Substitutions in a minibinder against a bacterial SDR oxidoreductase

The target is a bacterial SDR family NAD(P)-dependent oxidoreductase, or possibly one domain of it: MDLGLKGVNALVTGGSKGIGLAIAELFADEGANVAICARNAEDVTKATAKLTGRGIKAKGSAVDVGDPAALQAWIDDAAAELGGVDILVCNVSALAVGDTPETWEKSFRVDMMHTVNSVAAAMPYLEKSKAASIVIVSSV

The starting binder is: MTDFEKLAKRIGQVALKQFRKEYGISEDDDNDDPKLYVTAIDLRERRMITFDHHGILRYYDLNN

This is the structural model for those sequences.
């Protein structure tokens, strides 16, 4: 099925593995340029190599999405390298590793705030796009 | 089916397949199973589509 994504610029947070990477691979297979970010630099490097081998522009960055300044810088850099932003995917997942109030509070705050901050940072670019979409992935 | 609807559905299907693989979940759902939601928003046409862990699409017109 042709999704009309050839030449489209997509940004995917949490794109180095799991659901985020699966979505990034879908976009690349459909001919979109893709920028991903995630915390683990080794995972980002591996994921970026997979995306680059598909004949599109691929960019990977190790970013702590809980850091608003780093997130803004990544979105600005990705927009410049790809030539704009048409699709923003916010891959929000529960990151609680334990069953304590502290781990739940940390995970909830980080997941919610990165979505808010990503949308705010990308909106100036999305407003310029003729096909602007936001996708939010939530798992619990 | 519109281009946006096709995109939202395909993203939802890919996300759900990966989600089920990661959690070992069959299509026979249990209330205790983890849940997945994918929300796609078309900013130009002001439409929203949600895709849930049952594979059900819901459509919202944001123009009223």
């Amino acid at each position: 099925m042709d999704l009309g994504l050839k030449g489209v610029n997509a940004l995917v947070t949490g794109g180095s593995k799991g659901i985020g990477l699966a979505i990034a691979e879908l976009f690349a297979d459909e001919g979109a340029n893709v920028a991903i970010c995630a915390r683990n630099a080794e995972d980002v490097t591996k994921a970026t190599a997979k995306l680059t081998g598909r004949g599109i522009k691929a960019k990977g960055s190790a970013v702590d999405v809980g850091d608003p300044a780093a997130l803004q810088a990544w979105i600005d850099d990705a927009a410049a390298e790809l030539g704009g932003v048409d699709i923003l995917v916010c891959n929000v997942s529960a990151l609680a590793v334990g069953d304590t109030p502290e781990t739940w509070e940390k995970s909830f705050r980080v997941d919610m705030m990165h979505t808010v901050n990503s949308v705010a940072a990308a909106m100036p670019y999305l407003e310029k796009s003729k096909a602007a979409s936001i996708v939010i992935v939530s798992s619990v | 089916m519109t281009d946006f609807e096709k995109l939202a559905k395909r993203i939802g299907q890919v996300a759900l397949k990966q989600f089920r693989k990661e959690y070992g979940i069959s299509e026979d759902d249990d209330n205790d199973d983890p849940k997945l939601y994918v929300t796609a928003i078309d900013l130009r046409e002001r439409r929203m589509i949600t895709f849930d862990h049952h594979g059900i699409l819901r459509y919202y017109d944001l123009n009223n």

Every structure and binding outcome here is a computed prediction, not a measurement.

Round 1. The template, meaning the best design so far, is the starting binder. Its K6 rests on target M1, L36 skims target I19 and V137 to S139, and R44 lies against target K130. Should we expect K6I, L36T and R44Y to leave binding intact, or change it? Result: Change it, much for the worse, by prediction. I6 and Y44 keep the old partners, while T36 hydrogen-bonds to target S138 and S139. These contacts do not explain the drop, and the template stays.

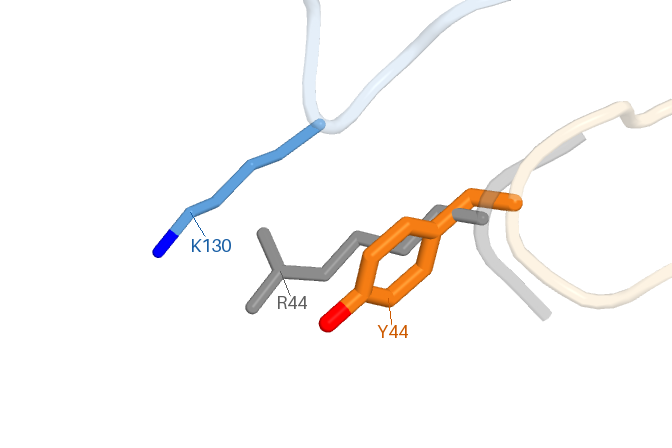
R44Y beside target K130, with the old side chain gray, the new one orange and target residues blue. Dashes in these pictures mark polar contacts in a single prediction; the discussion ignores those that don't recur across predictions.

Round 2. Binder R10 touches target L3 and L26, and Q18 touches target G18, I19 and A22. Loop residue L43 nestles against target L126, A132 and I134, with a backbone hydrogen bond to A132. After R10Y, Q18S and L43F, does the binder attach better? Result: No, it is predicted to attach less well. Y10 trades target L26 for M1, S18 keeps only I19, adding a backbone bond there, and F43 meets only M123. Losing the loop's anchorage may contribute.

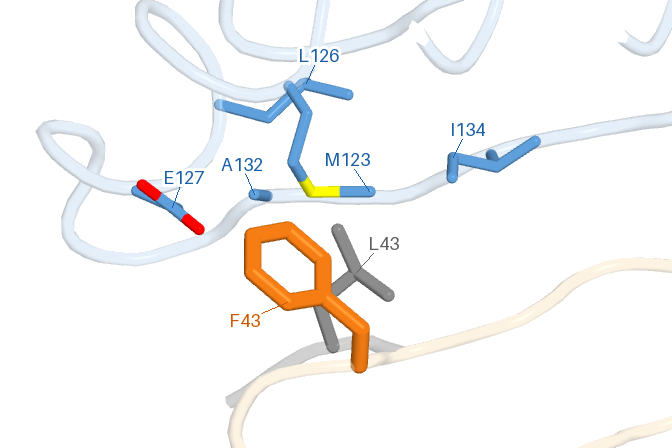
L43F with target M123, L126, A132 and I134.

Round 3. In the binder's first helix, F4 grazes target S133 and A15 grazes I19 and I23, while loop residue L43 meets target L126, A132 and I134. Do F4Y, A15L and L43Q cost any binding? Result: Yes, the predicted loss is large. No reliable complex emerges, so new contacts are unknown. A polar glutamine may suit the hydrophobic patch poorly, or leucine may crowd the helix.

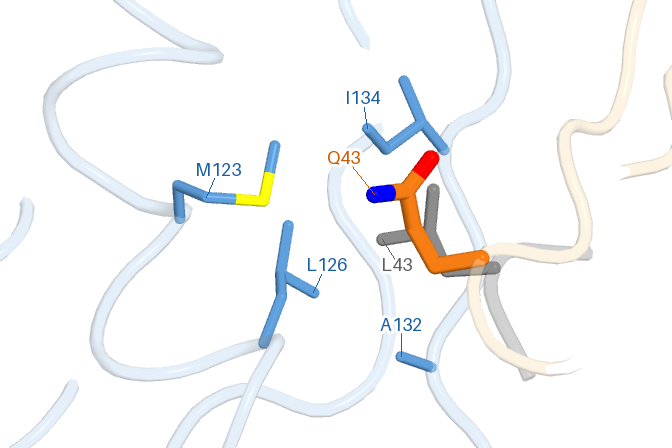
L43Q with target L126, A132 and I134.

Round 4. Binder E22 brushes target G18 and I19, L43 occupies its hydrophobic patch, and R44 adjoins target K130. Is the E22R, L43E and R44Y variant going to bind worse? Result: Yes, far worse in the model. R22 finds no lasting partner, and Y44 stays on target K130. E43 holds target A132 but loses L126 and I134, plausibly because a carboxylate favors water, though R44Y is also suspect.

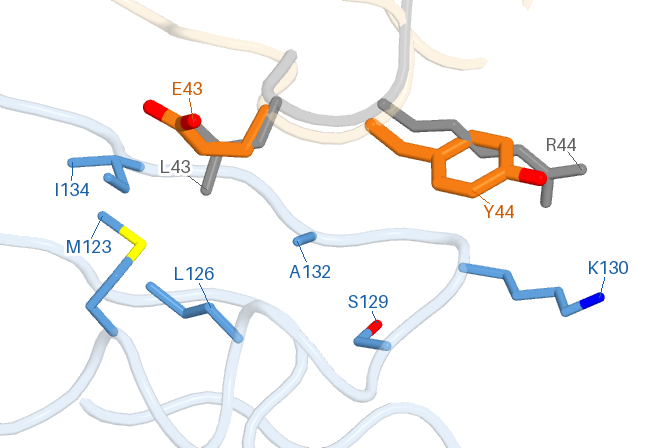
L43E and R44Y with target L126, K130, A132 and I134.

Round 5. Binder I11, in the helix, fits against target I23, F27 and V135, and A40, in the strand, lightly touches target I134 and V135. Is the effect of I11W and A40E on affinity positive, negative or null? Result: Strongly negative, as computed. W11 adds target L26 to its partners, but binder V14 loses it, and E40 presses on target V135. Tryptophan's bulk, a charge against valine, or both may be responsible.

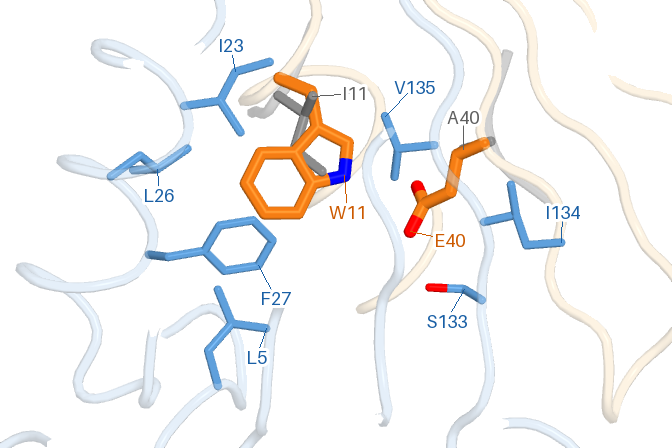
I11W and A40E with target I23, L26, F27 and V135.

Round 6. Binder K6 leans on target M1, and K35 pairs its backbone with target V140. Will K6R and K35V leave binding intact, or change it? Result: Leave it intact, the model suggests, and neither is carried forward. Both contacts persist. Arginine resembles lysine in reach and charge, and a backbone bond needs no particular side chain, which may explain the tolerance.

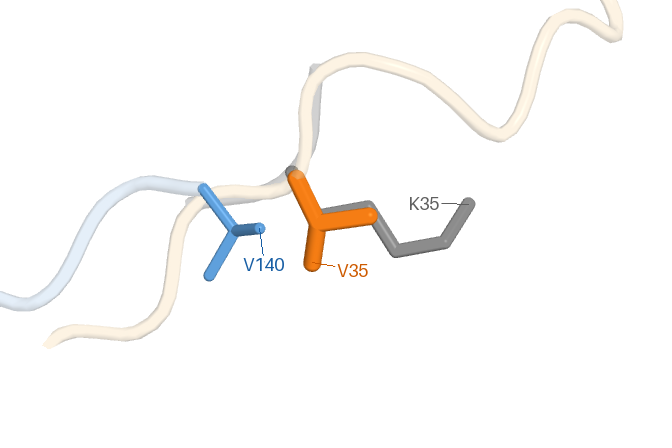
K35V beside target V140.

Round 7. In the binder's helix, Q18 covers target G18, I19 and A22, and F19 meets target I19 and S139. Does the binder attach better after Q18S and F19M? Result: No, predicted binding is about as before. S18 hydrogen-bonds to the backbone of target G18 and I19, while M19 only grazes I19. The new bonds may offset lost packing, or this end of the helix may matter little. The template is unchanged.

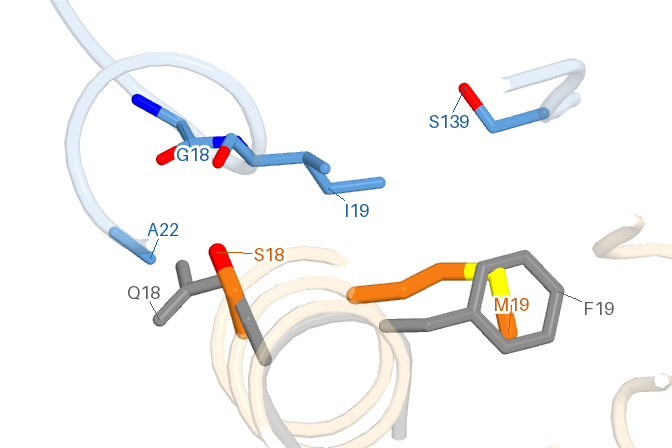
Q18S and F19M with target G18, I19, A22 and S139.

Round 8. Binder K35, Y37 and I41 form backbone hydrogen bonds with target V140, S138 and I134 respectively, joining two strands edge to edge. Do K35L, Y37D and I41P cost any binding? Result: Yes, heavily by prediction, and no trustworthy complex is found. Proline lacks a backbone amide hydrogen and aspartate is a poor strand former, so either could undo the pairing.

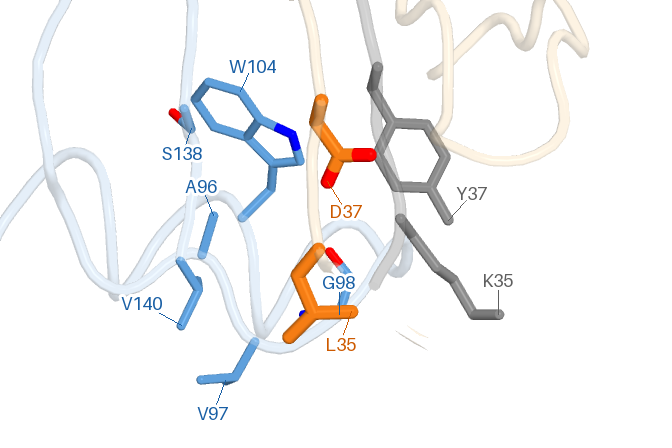
K35L and Y37D with target W104, S138 and V140.

Round 9. Binder L36 and V38 lie lightly along the target's strand, near V137, and R44 contacts target K130. Will the L36H, V38W and R44W variant bind worse? Result: Yes, it is expected to bind far worse. The model cannot place the binder with confidence. Tryptophan may be too large at 38, and R44 has now turned aromatic in three poor variants, though never alone.

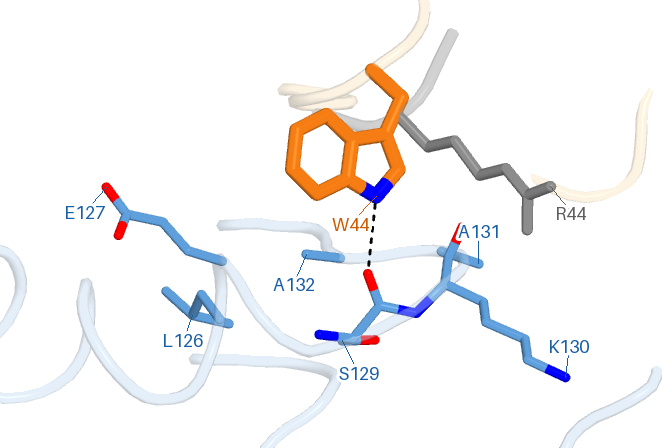
R44W with target S129, K130 and A132.

Round 10. Binder Q18 lies over target G18, I19 and A22, E22 skims the first two, and I41 bonds to the backbone of target I134. Is the effect of Q18M, E22D and I41R positive, negative or null? Result: Null, as predicted, so the template stands. M18 keeps all three partners, D22 grazes target G18, and R41 retains the backbone bond. Methionine probably mimics glutamine's shape, and arginine, unlike proline, still permits strand pairing.

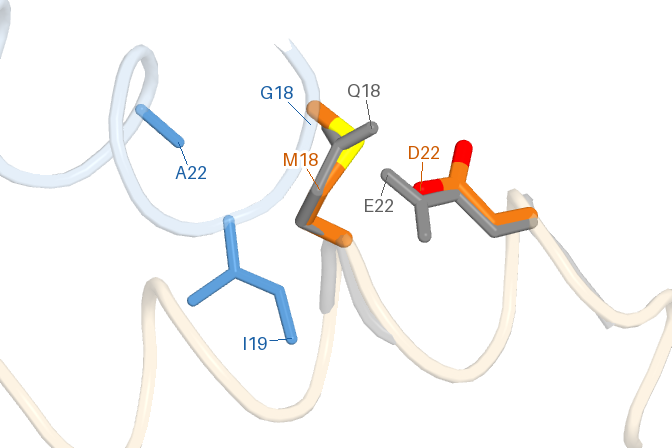
Q18M and E22D with target G18, I19 and A22.

Round 11. Binder K6 touches target M1, L36 brushes the target's strand, and L43 sits among target L126, A132 and I134. Should K6F, L36H and L43V leave binding intact, or change it? Result: Leave it intact in the model, without replacing the template. F6 adds target L3, and H36 hydrogen-bonds to target S139. V43 gives up target L126 but keeps A132 and I134 and gains S133, suggesting that a smaller aliphatic residue suffices.

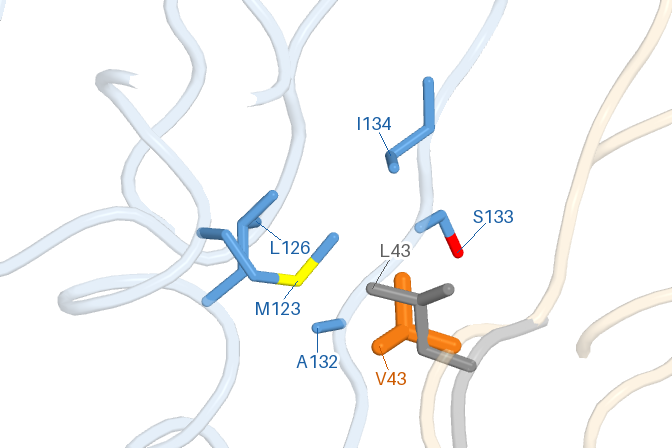
L43V with target L126, A132, S133 and I134.

Round 12. Binder A15 just reaches target I19 and I23, Y37 pairs with target S138, and L43 fills its usual patch. Does the binder attach better after A15V, Y37M and L43V? Result: No, it is predicted to attach about as before. V15 sits more firmly on both isoleucines, M37 keeps the backbone bond, and V43 behaves as in round 11. There seems to be room for valine at 15, but the template stays.

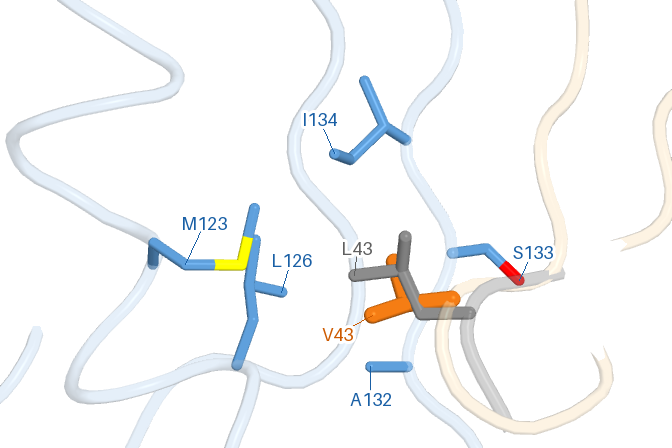
L43V beside target A132, S133 and I134.

Round 13. Binder M1 has no regular partner, V14 rests on target A22 and L26, and F19 on target I19 and S139. Do M1T, V14F and F19Y cost any binding? Result: Yes, the model shows a loss. T1 remains free and Y19 keeps both partners, but F14 loses target A22. The ring may be too bulky between the two helices, although its effect is not isolated.

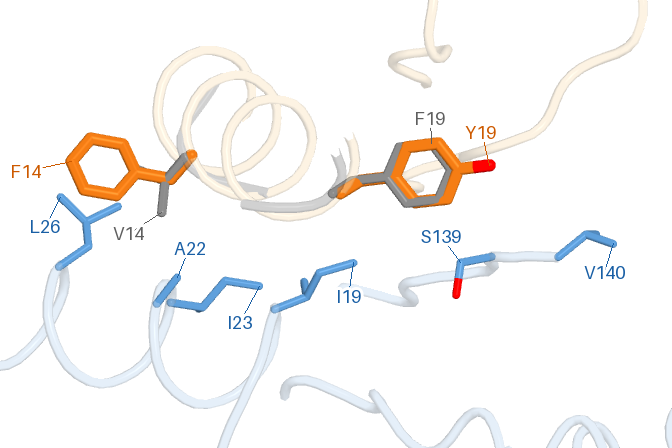
V14F and F19Y with target I19, A22, L26 and S139.

Round 14. Binder P34, in the loop before the strand, grazes target V140, whose backbone pairs with binder K35. Is the P34K and K35V variant going to bind worse? Result: No, it is predicted to bind better and becomes the template. Both contacts persist and binder F19 loses target I19, so contacts do not explain the gain. K35V gave no improvement alongside K6R, which points to P34K or the combination. Removing proline may let the strand settle more easily.

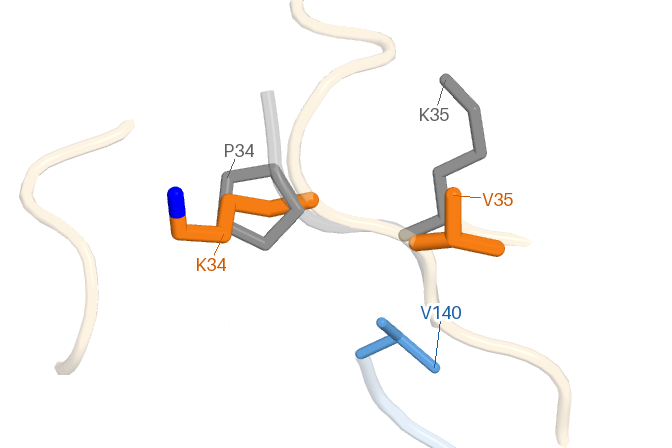
P34K and K35V beside target V140.

Round 15. In the new template, D3 has no consistent partner, K6 only skims target L3, and Y37 pairs with target S138. Is the effect of D3K, K6R and Y37L positive, negative or null? Result: Positive, by prediction, and all three join the template. K3 reaches target L3 and G4, R6 lies on target M1 and hydrogen-bonds to the backbone of D2, and L37 keeps the pairing. Firmer contact with the target's N-terminus may help, though no single substitution can be credited.

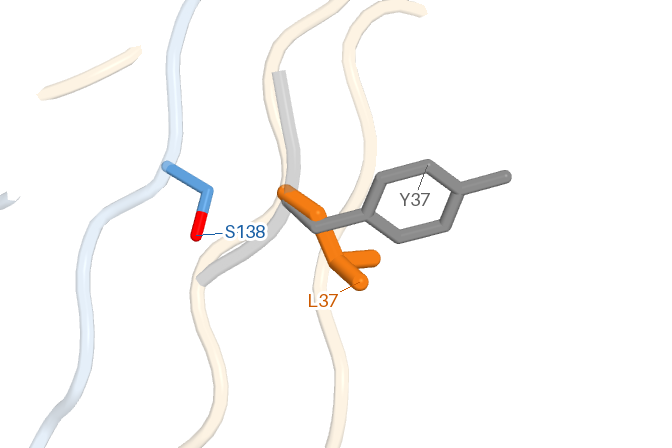
Y37L beside target S138.

Round 16. Binder A15 grazes target I19, while V38 and A40 lightly touch the target's strand around V135. Will A15I, V38P and A40M leave binding intact, or change it? Result: Change it, much for the worse, as computed. I15 meets target I19, I23 and V137, M40 presses on V135, and P38 makes only faint contact. Binder V14 gains target I23, but binder K3 and F19 lose their packing. Proline may distort the strand, and the larger side chains may wedge the partners apart.

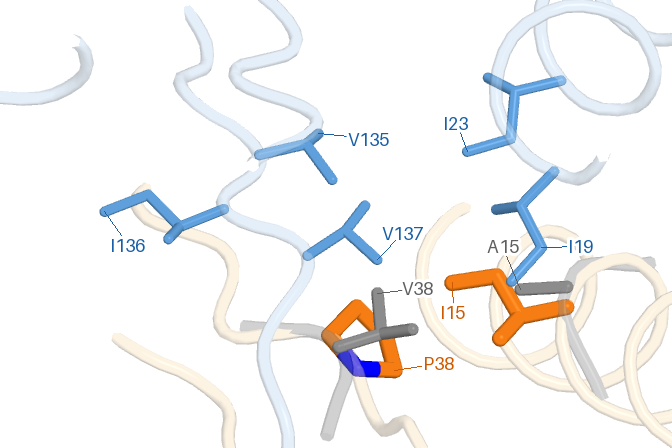
A15I and V38P with target I19, I23 and V135 to V137.

Round 17. Binder R6 holds target M1 and D2, I41 pairs with target I134, and L43 meets target L126, A132 and I134. Does the binder attach better after R6N, I41V and L43F? Result: No, it is predicted to attach less well. N6 loses the hydrogen bond, and binder K3 trades its packing for a salt bridge with target D2. V41 stays paired. F43 keeps target A132 but leaves L126 and I134 for M123 and E127, again suggesting that the ring fits poorly.

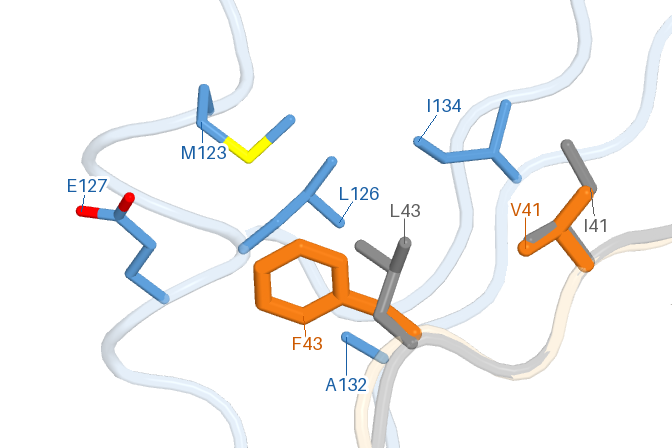
I41V and L43F with target M123, L126, E127, A132 and I134.

The best design overall comes from round 15. It carries D3K, K6R, P34K, K35V and Y37L, has a confidently modelled interface, and is predicted to bind better than the start: MTKFERLAKRIGQVALKQFRKEYGISEDDDNDDKVLLVTAIDLRERRMITFDHHGILRYYDLNN

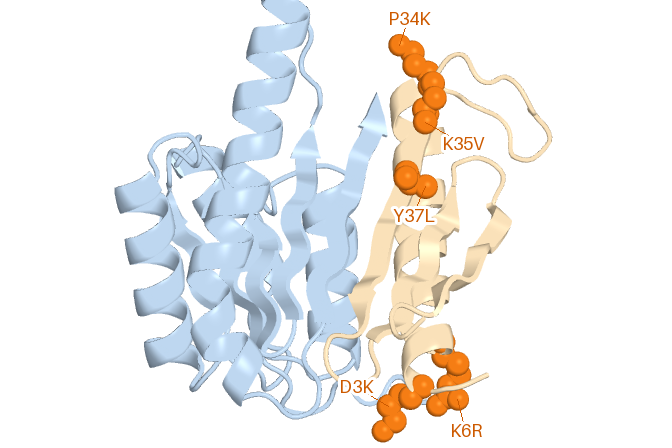
The whole final complex, with the target pale blue, the binder pale orange and the changed side chains as orange spheres.

The predictions favor a binder strand whose positions 35, 37, 39 and 41 pair with the backbone of target V140, S138, I136 and I134. Side chains can vary at 35, 37 and 41, with V35 and L37 following K34 in the best design. Proline within the strand and aspartate at 37 appear only in poor variants.

Along the binder's helix, the models favor aliphatic L7, I11 and V14 against target L5, I23, L26 and F27, with R10 spanning target L3 and L26. Long, basic side chains at 3 and 6 suit the target's N-terminus, while 18 and 19 are more forgiving. In the binder's loop, they favor leucine or valine at 43, against target A132 and I134, and arginine at 44, which touches target K130 and finally bonds to the backbone of S129.

Since substitutions always come in groups, the cautions are inferences. The predictions favor avoiding aromatic rings at binder positions 11, 14, 38, 43 and 44, polar residues at 43, anything larger than valine at 15, and long side chains at 40.